# Substitutions in a minibinder against a bacterial SDR family oxidoreductase

The target was a bacterial SDR family NAD(P)-dependent oxidoreductase, possibly a single domain of it.

Target sequence: TRIVMANRAPYAIMKSAVETLTRYMAFELGSRGITVNGVAPGAIATDFSGGVVRDNPQVAQAVANMTALGRPGLPEDIGPMIASLLSDDHRWVNAQRIEVSGGMRI

Starting binder: MSDEEEEEEDGNFIVIRTKKFKREKVIEKVVEMLEKASEEGSGTIFLTVIRQKTENGDKIVLIQPVYLF

The two are predicted to dock like this:
């Protein structure tokens, strides 16, 4: 038996908890020169769930329609952002939740 | 000078400790991580990105996926 209604509430609570933890860790660890950030990539065209975003034209189009930049993201859209975030030039980015989603609307 | 060390526990996250940070290597590892995470087919993924620059000049990086179901 599946409990569908319970999954929505715990999911929302867990998402908020992870974001709150990010801010707490960043604050508590900052004096040690540690930054803590969260990155939320949106729907990515990968093998996810059997590659449905990549391989199903109707799903890919729906994601594209919800995304300001007009396409699903790729892992290659995310990796460079993470690498940049870890560089010295972005040392002052801390305690943030950063969507790297091409402007995807939920 | 082989001061770049990489420790990866169970393959679910990236840990890099190095005096010479290589952007291309980080990109490759993040791409691999995201492709592996998509194969699990569960929950929303969120990446916790932690960076420390130590007094020795080492940079320690942790990138950890968090699955929300």
């Amino acid at each position: 038996t599946r409990i569908v209604m319970a999954n929505r509430a715990p999911y929302a609570i867990m998402k908020s908890a992870v974001e709150t933890l990010t801010r707490y860790m960043a604050f508590e660890l900052g004096s040690r020169g540690i930054t803590v950030n969260g990155v939320a990539p949106g729907a990515i065209a990968t093998d996810f769930s059997g590659g449905v975003v990549r391989d199903n034209p109707q799903v890919a189009q729906a994601v594209a329609n919800m995304t300001a930049l007009g396409r699903p993201g790729l892992p290659e859209d995310i990796g460079p952002m993470i690498a940049s975030l870890l560089s010295d030039d972005h040392r002052w980015v801390n305690a943030q939740r950063i969507e790297v989603s091409g402007g995807m609307r939920i | 000078m082989s001061d770049e060390e990489e420790e990866e526990e169970d393959g679910n996250f990236i840990v890099i400790r190095t005096k010479k940070f290589k952007r291309e290597k980080v990109i490759e590892k993040v791409v691999e991580m995201l492709e592996k995470a998509s194969e699990e087919g569960s929950g929303t993924i969120f990446l916790t990105v932690i960076r420390q620059k130590t007094e020795n000049g080492d940079k320690i990086v942790l990138i950890q996926p968090v699955y929300l179901f």

All structures and binding effects described here were computed, and however plausible, none was measured.

## Step 1: T44G/K59R

The binder substitutions T44G/K59R left computed binding about level with the starting design. Loop residue T44 had packed against and hydrogen-bonded to target Y11, whereas glycine made no steady contact. On strand 4, arginine preserved the lysine's hydrogen bond to the target L86 backbone and its salt bridge with target D88. Neither substitution was kept.

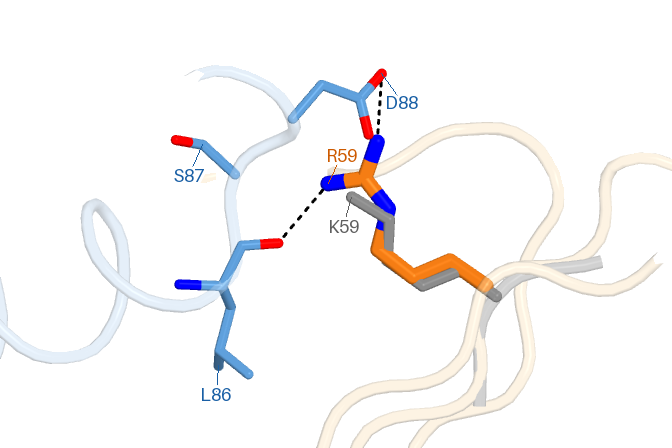
Binder K59R near target L86, S87 and D88, with the old side chain gray, the new one orange and target residues blue. The close-ups each come from a single predicted structure, whose polar contacts are dashed; the description keeps to bonds found in a majority of the models.

## Step 2: I27F/G41F

With I27F/G41F, computed binding went down. In helix 1, I27 had rested on target G79, P80 and A83. The phenylalanine lay instead against target P41, I44, P75 and I78 in a shifted pose, suggesting that the ring was too bulky for the original site. Binder loop position 41 made no steady contact in either form. The pair was discarded.

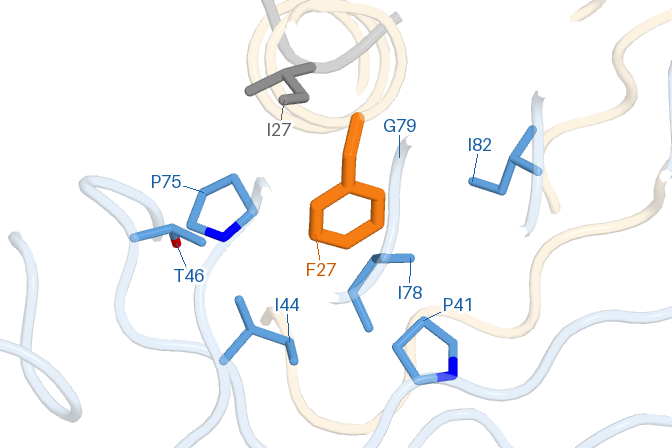
I27F with target P41, I44, P75 and I78, the old binder overlaid on the new pose.

## Step 3: R23A/S38K/R51Y

R23A/S38K/R51Y underperformed by a wide margin in silico and was dropped. In helix 1, alanine lost the hydrogen bonds from R23 to target P80 and S84, and lysine lost the one from S38 to target T46. On strand 3, R51 had hydrogen-bonded to the backbone of target T35 and L86 and formed a salt bridge with target D88; tyrosine only grazed target I34. The pose shifted, plausibly because so many polar anchors went at once.

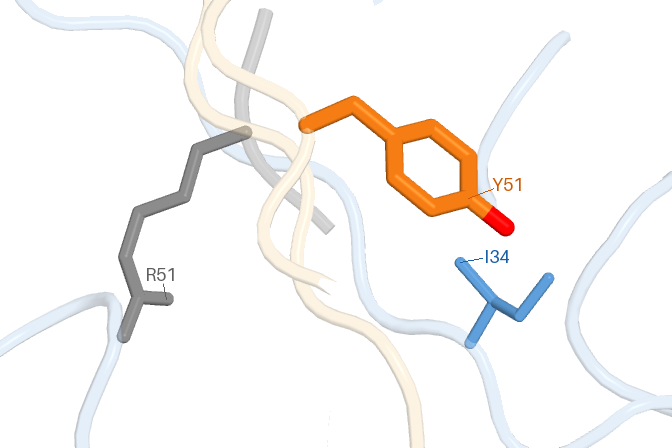
R51Y beside target I34, the old binder overlaid on the new pose.

## Step 4: V31N/E35V/L47F

V31N/E35V/L47F made no appreciable difference in silico. In helix 1, N31 kept the valine's contact with target P75 but not E76. V35 removed a like-charge pairing with target E76 but lost its packing on target P75. On strand 3, F47 retained the backbone hydrogen bond to target V39 and added packing on target P41 and I82, so an aromatic ring appeared tolerable there. The starting design was retained.

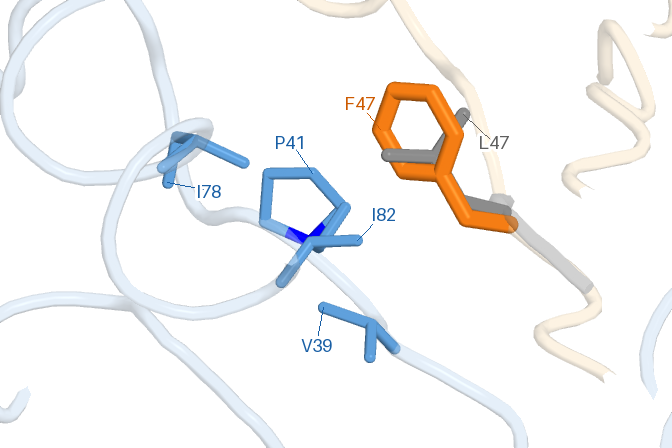
L47F among target V39, P41, I78 and I82.

## Step 5: V31E/T44P

Computed binding went up with V31E/T44P, which became the best design so far. E31 packed on target P75 and E76, as valine had. P44 gave up the threonine's contacts with target Y11, while neighboring binder I45 moved from target P41 onto Y11 and M14. Proline restricts the backbone and may have favored this hydrophobic packing, but neither substitution was tested alone.

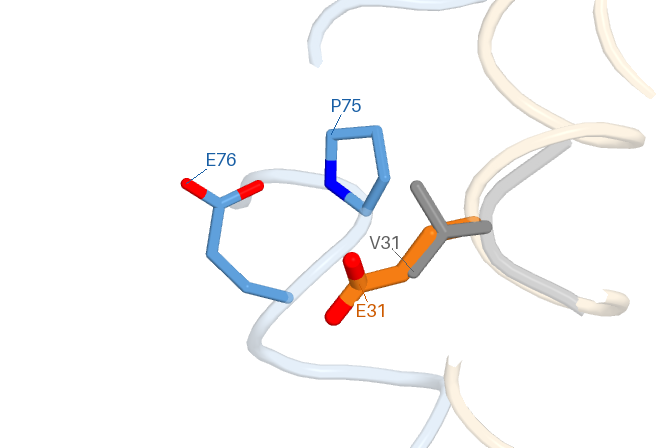
V31E beside target P75 and E76.

## Step 6: F21Y/F46E

The F21Y/F46E variant underperformed the best design so far in silico and was set aside. Loop residue Y21 kept its packing on target L86 and added a hydrogen bond to the target A83 backbone. On strand 3, F46 had covered target V18, G38 and R97, whereas glutamate touched target A40 and formed a salt bridge with R97. The new polar contacts apparently did not make up for the lost aromatic packing.

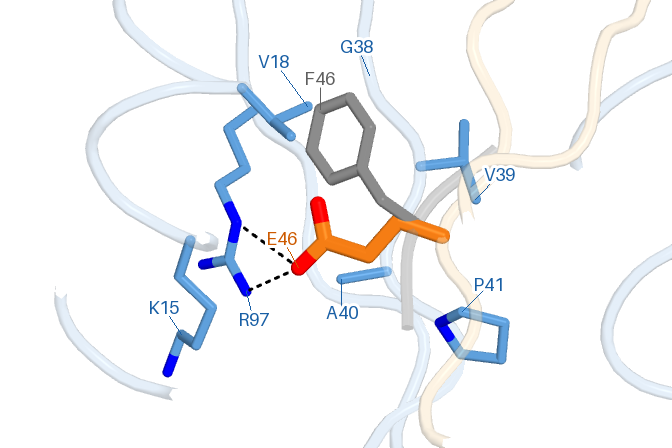
F46E with target V18, G38, A40 and R97.

## Step 7: F21Q/L47P/F69R

F21Q/L47P/F69R sent computed binding sharply down and was rejected. Proline has no amide hydrogen and fits poorly in a paired strand. Consistent with this, P47 lost the backbone hydrogen bond to target V39 and the packing on I82, meeting target V18 in a shifted pose. Q21 lost contact with target L86, and the binder's terminal residue 69 had no steady partner before or after.

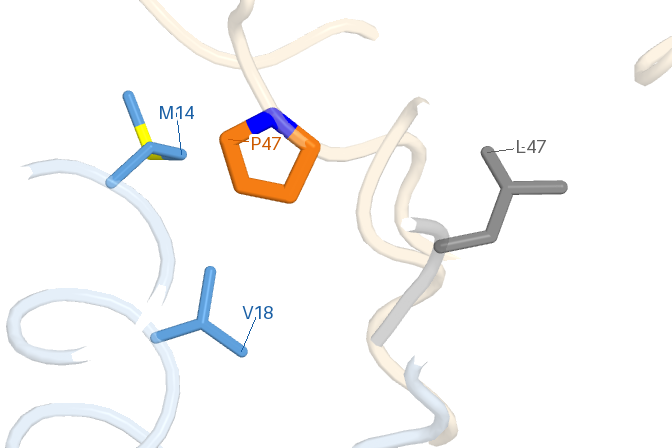
L47P near target M14 and V18, the old binder overlaid on the new pose.

## Step 8: F21L/F46L/L47R

Computed binding went down with F21L/F46L/L47R, which was not kept. The binder adopted a different pose, in which L21 left target L86 and L46 retained only target V18. R47 made no steady contact, losing both the pairing with target V39 and the packing on I82. A charge at this hydrophobic site was a plausible cause, although two aromatic rings were also removed.

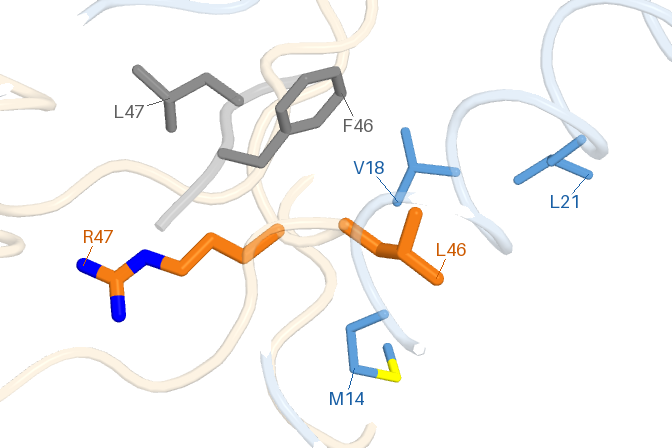
F46L and L47R with target M14, V18 and L21, the old binder overlaid on the new pose.

## Step 9: I50V/Y67F

I50V/Y67F performed on a par with the best design so far in silico. On strand 3, the smaller valine still packed on target V36. Loop residue Y67 had only brushed target M14, so little was lost when phenylalanine made no steady contact. Neither substitution was carried forward.

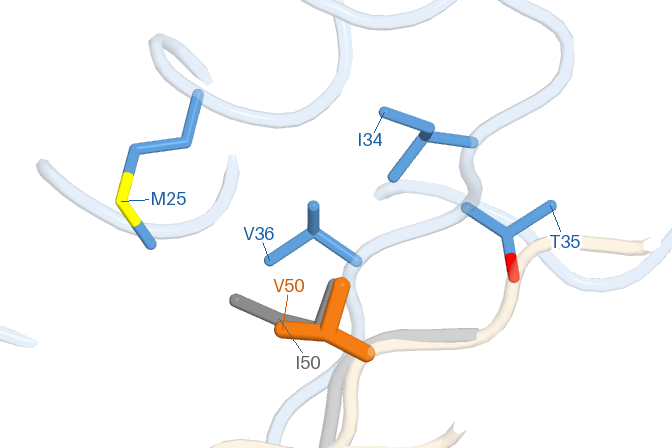
I50V with target M25, I34, T35 and V36.

## Step 10: I50E/K59Q

After I50E/K59Q, computed binding was essentially unchanged, and the pair was not adopted. Even glutamate at binder position 50 packed on target V36, suggesting a permissive site. Q59 kept the hydrogen bond to the target L86 backbone but lost the salt bridge with D88, which therefore seemed dispensable.

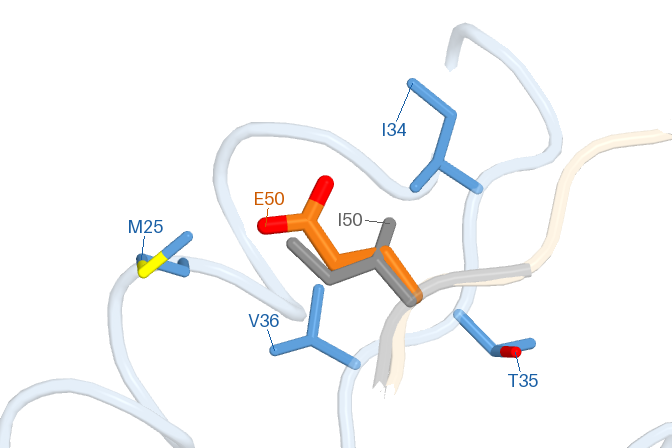
I50E with target M25, I34, T35 and V36.

## Step 11: F21M/Q52D/K59R

F21M/Q52D/K59R underperformed heavily in silico and was discarded. M21 still packed on target L86. On strand 3, the shorter D52 stayed against target I34 but lost the glutamine's hydrogen bond to the target R32 backbone. R59 kept the salt bridge with target D88 but lost the hydrogen bond to L86. These losses may have loosened this end of the sheet, although K59R had been tolerated in step 1.

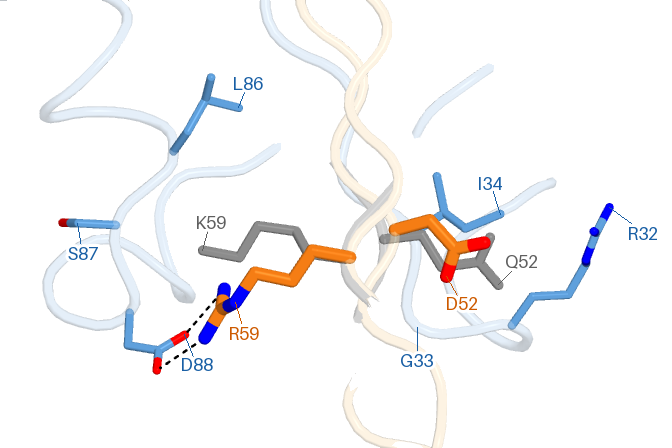
Q52D and K59R with target R32, I34, L86 and D88.

## Step 12: S38A/F69Q

Computed binding held steady with S38A/F69Q. In helix 1, S38 had by now formed a backbone hydrogen bond with target G50, whereas alanine only grazed target T46 and S49. Binder residue 69 again had no steady partner. Neither side chain appeared important, and the best design so far stood.

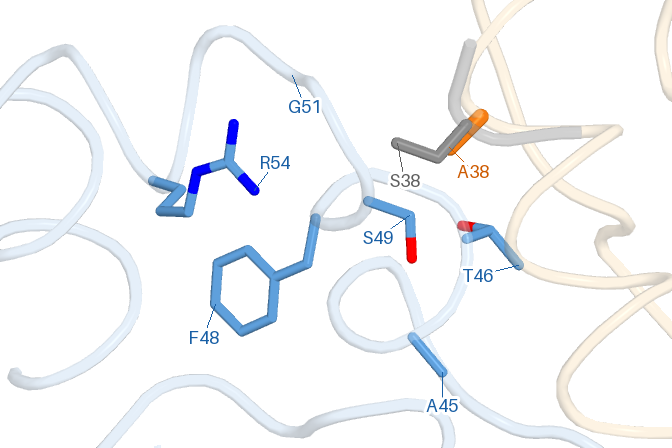
S38A near target T46, F48 and S49.

## Step 13: V26K/E31D/K53Q

With V26K/E31D/K53Q, computed binding went down steeply, and all three were dropped. In helix 1, V26 had packed on target A83 and L86, a nonpolar patch poorly suited to lysine, which made no steady contact. The shorter D31 only skimmed target P75 and G79. On strand 3, Q53 lost the salt bridge with target D88 and gained a backbone hydrogen bond to target G33. The individual contributions could not be separated.

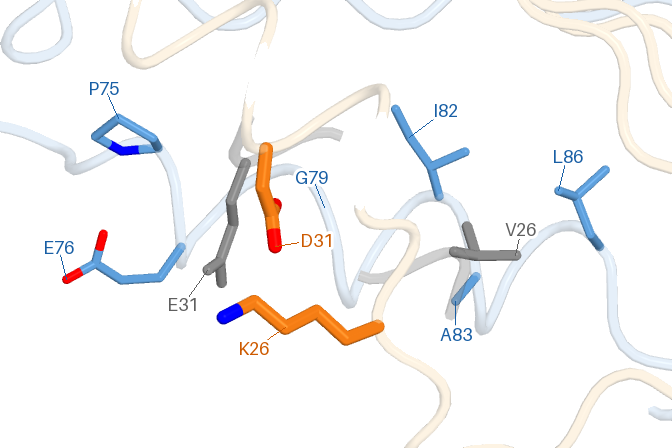
E31D and V26K with target P75, E76, A83 and L86.

## Step 14: K59R/I63M

The strand 4 pair K59R/I63M underperformed in silico and was not retained. I63 had packed on target I82 and L86, and K59 had engaged target L86 and D88, but neither replacement made steady contact. Because R59 had kept its contacts in step 1, losing the branched isoleucine was the likelier cause, though this was not isolated.

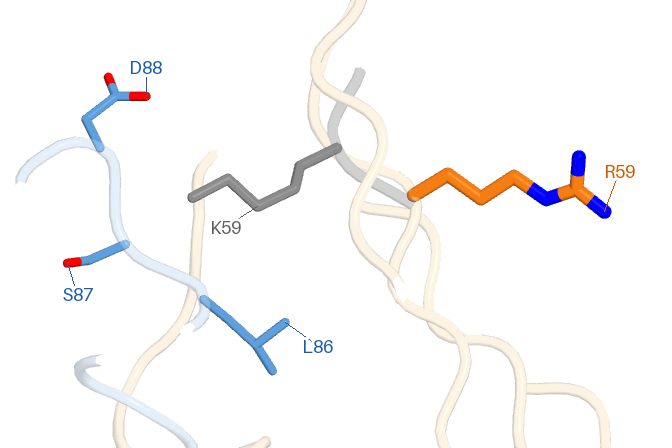
K59R near target L86, S87 and D88.

## Step 15: V26I/E35R/F46W

V26I/E35R/F46W moved computed binding neither up nor down appreciably. I26 kept target A83 but lost L86, and R35 scarcely reached target P75, where glutamate had packed. W46 preserved the phenylalanine's contacts and spread onto target K15, E19 and A40. The site evidently had room for a larger ring, but the set was not carried forward.

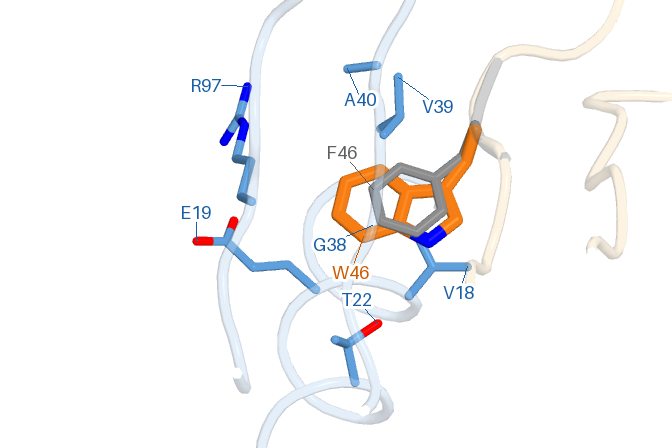
F46W among target V18, E19, G38, A40 and R97.

## Step 16: F21Y/I27A/S38A

F21Y/I27A/S38A outperformed the best design so far in silico and replaced it. Y21 hydrogen-bonded to the target A83 backbone and extended its packing from target L86 to A83 and S87. A27 sat against target G79 and P80, where a small side chain may let the helices fit closely. A38 lost the backbone hydrogen bond to target G50. Binder R23 traded its hydrogen bond to target S84 for one to S87 and a salt bridge with D89. S38A had appeared neutral in step 12, pointing to the other two substitutions, although F21Y had not offset F46E in step 6.

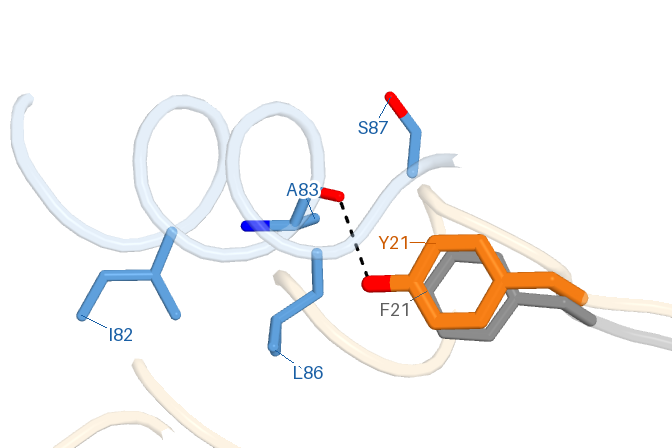
F21Y with target I82, A83, L86 and S87.

## Step 17: T48I/V49A/Q52E

Computed binding went down with T48I/V49A/Q52E, all on strand 3, and none was kept. Binder position 48 touched the target only lightly in either form. A49 remained paired with the target N37 backbone and packed on L86, but no longer reached target I82 and L85, probably leaving a gap. E52, like aspartate in step 11, lost the hydrogen bond to the target R32 backbone, consistent with a carboxylate lacking glutamine's donor group.

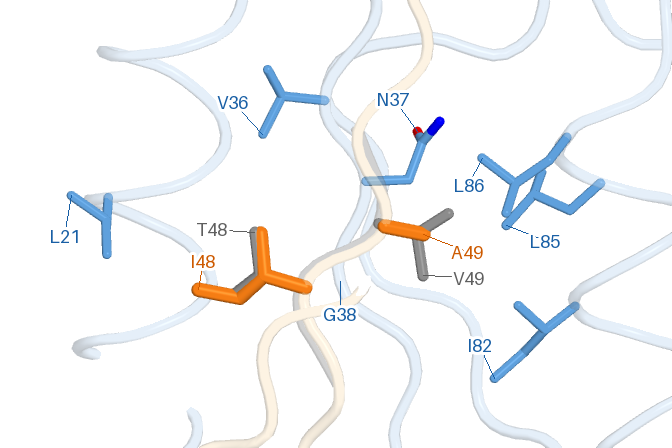
V49A and T48I with target V36, N37, I82, L85 and L86.

## Step 18: E31A/L47K

E31A/L47K underperformed severely in silico and was rejected. No reliable pose emerged, so the new contacts could not be assessed. E31 had packed on target P75, E76 and G79, while L47 had paired with target V39 and packed on P41 and I82. As with arginine in step 8, a charge at binder position 47 may have been unfavorable, but E31A could also have contributed.

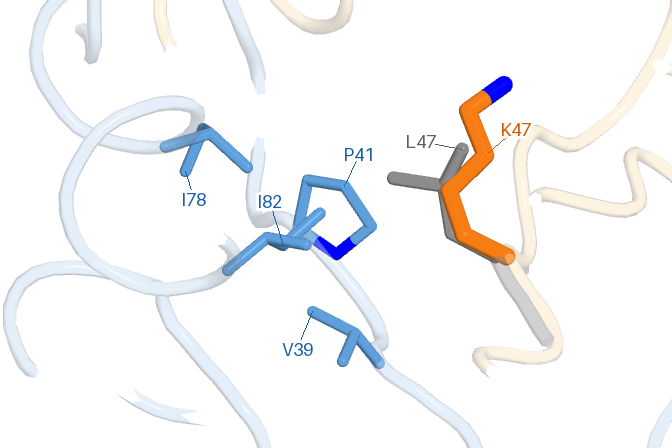
L47K with target V39, P41, I78 and I82.

## Final design: F21Y/I27A/V31E/S38A/T44P

The best design overall came from step 16 and included the step 5 substitutions. It outperformed the starting design in silico, with a confidently predicted interface.

Final binder: MSDEEEEEEDGNFIVIRTKKYKREKVAEKVEEMLEKAAEEGSGPIFLTVIRQKTENGDKIVLIQPVYLF

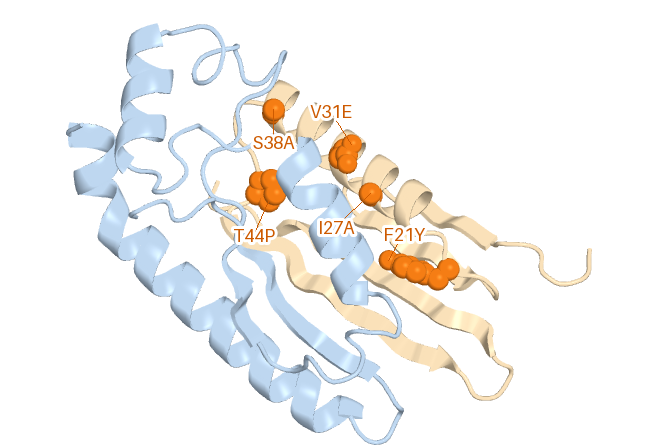
The final complex, with the target pale blue, the binder pale orange and side chains differing from the start shown as orange spheres.

The predictions favored a binder whose strand 3 paired, through positions 47, 49 and 51, with the backbone of target V39, N37 and T35. The preferred side chains were an aromatic at 46 over target V18, leucine or phenylalanine at 47, and branched hydrophobic residues at 49 and 63 against target I82 and L86. Along the target helix from P75 to L86, the predictions favored binder Y21, a nonpolar residue at 26, a small one at 27 and glutamate at 31. P44 accompanied the packing of binder I45 on target Y11 and M14. Binder R23, R51, Q52 and K53 supplied polar contacts at the edge, including salt bridges with target D88 and D89, while positions 35, 38, 50, 67 and 69 appeared tolerant.

Because substitutions were always combined, the features to avoid remained inferences. The predictions disfavored proline or a positive charge at binder position 47, a nonaromatic residue at 46, lysine at 26, a bulky ring at 27, alanine at 49, an acid at 52 and methionine at 63.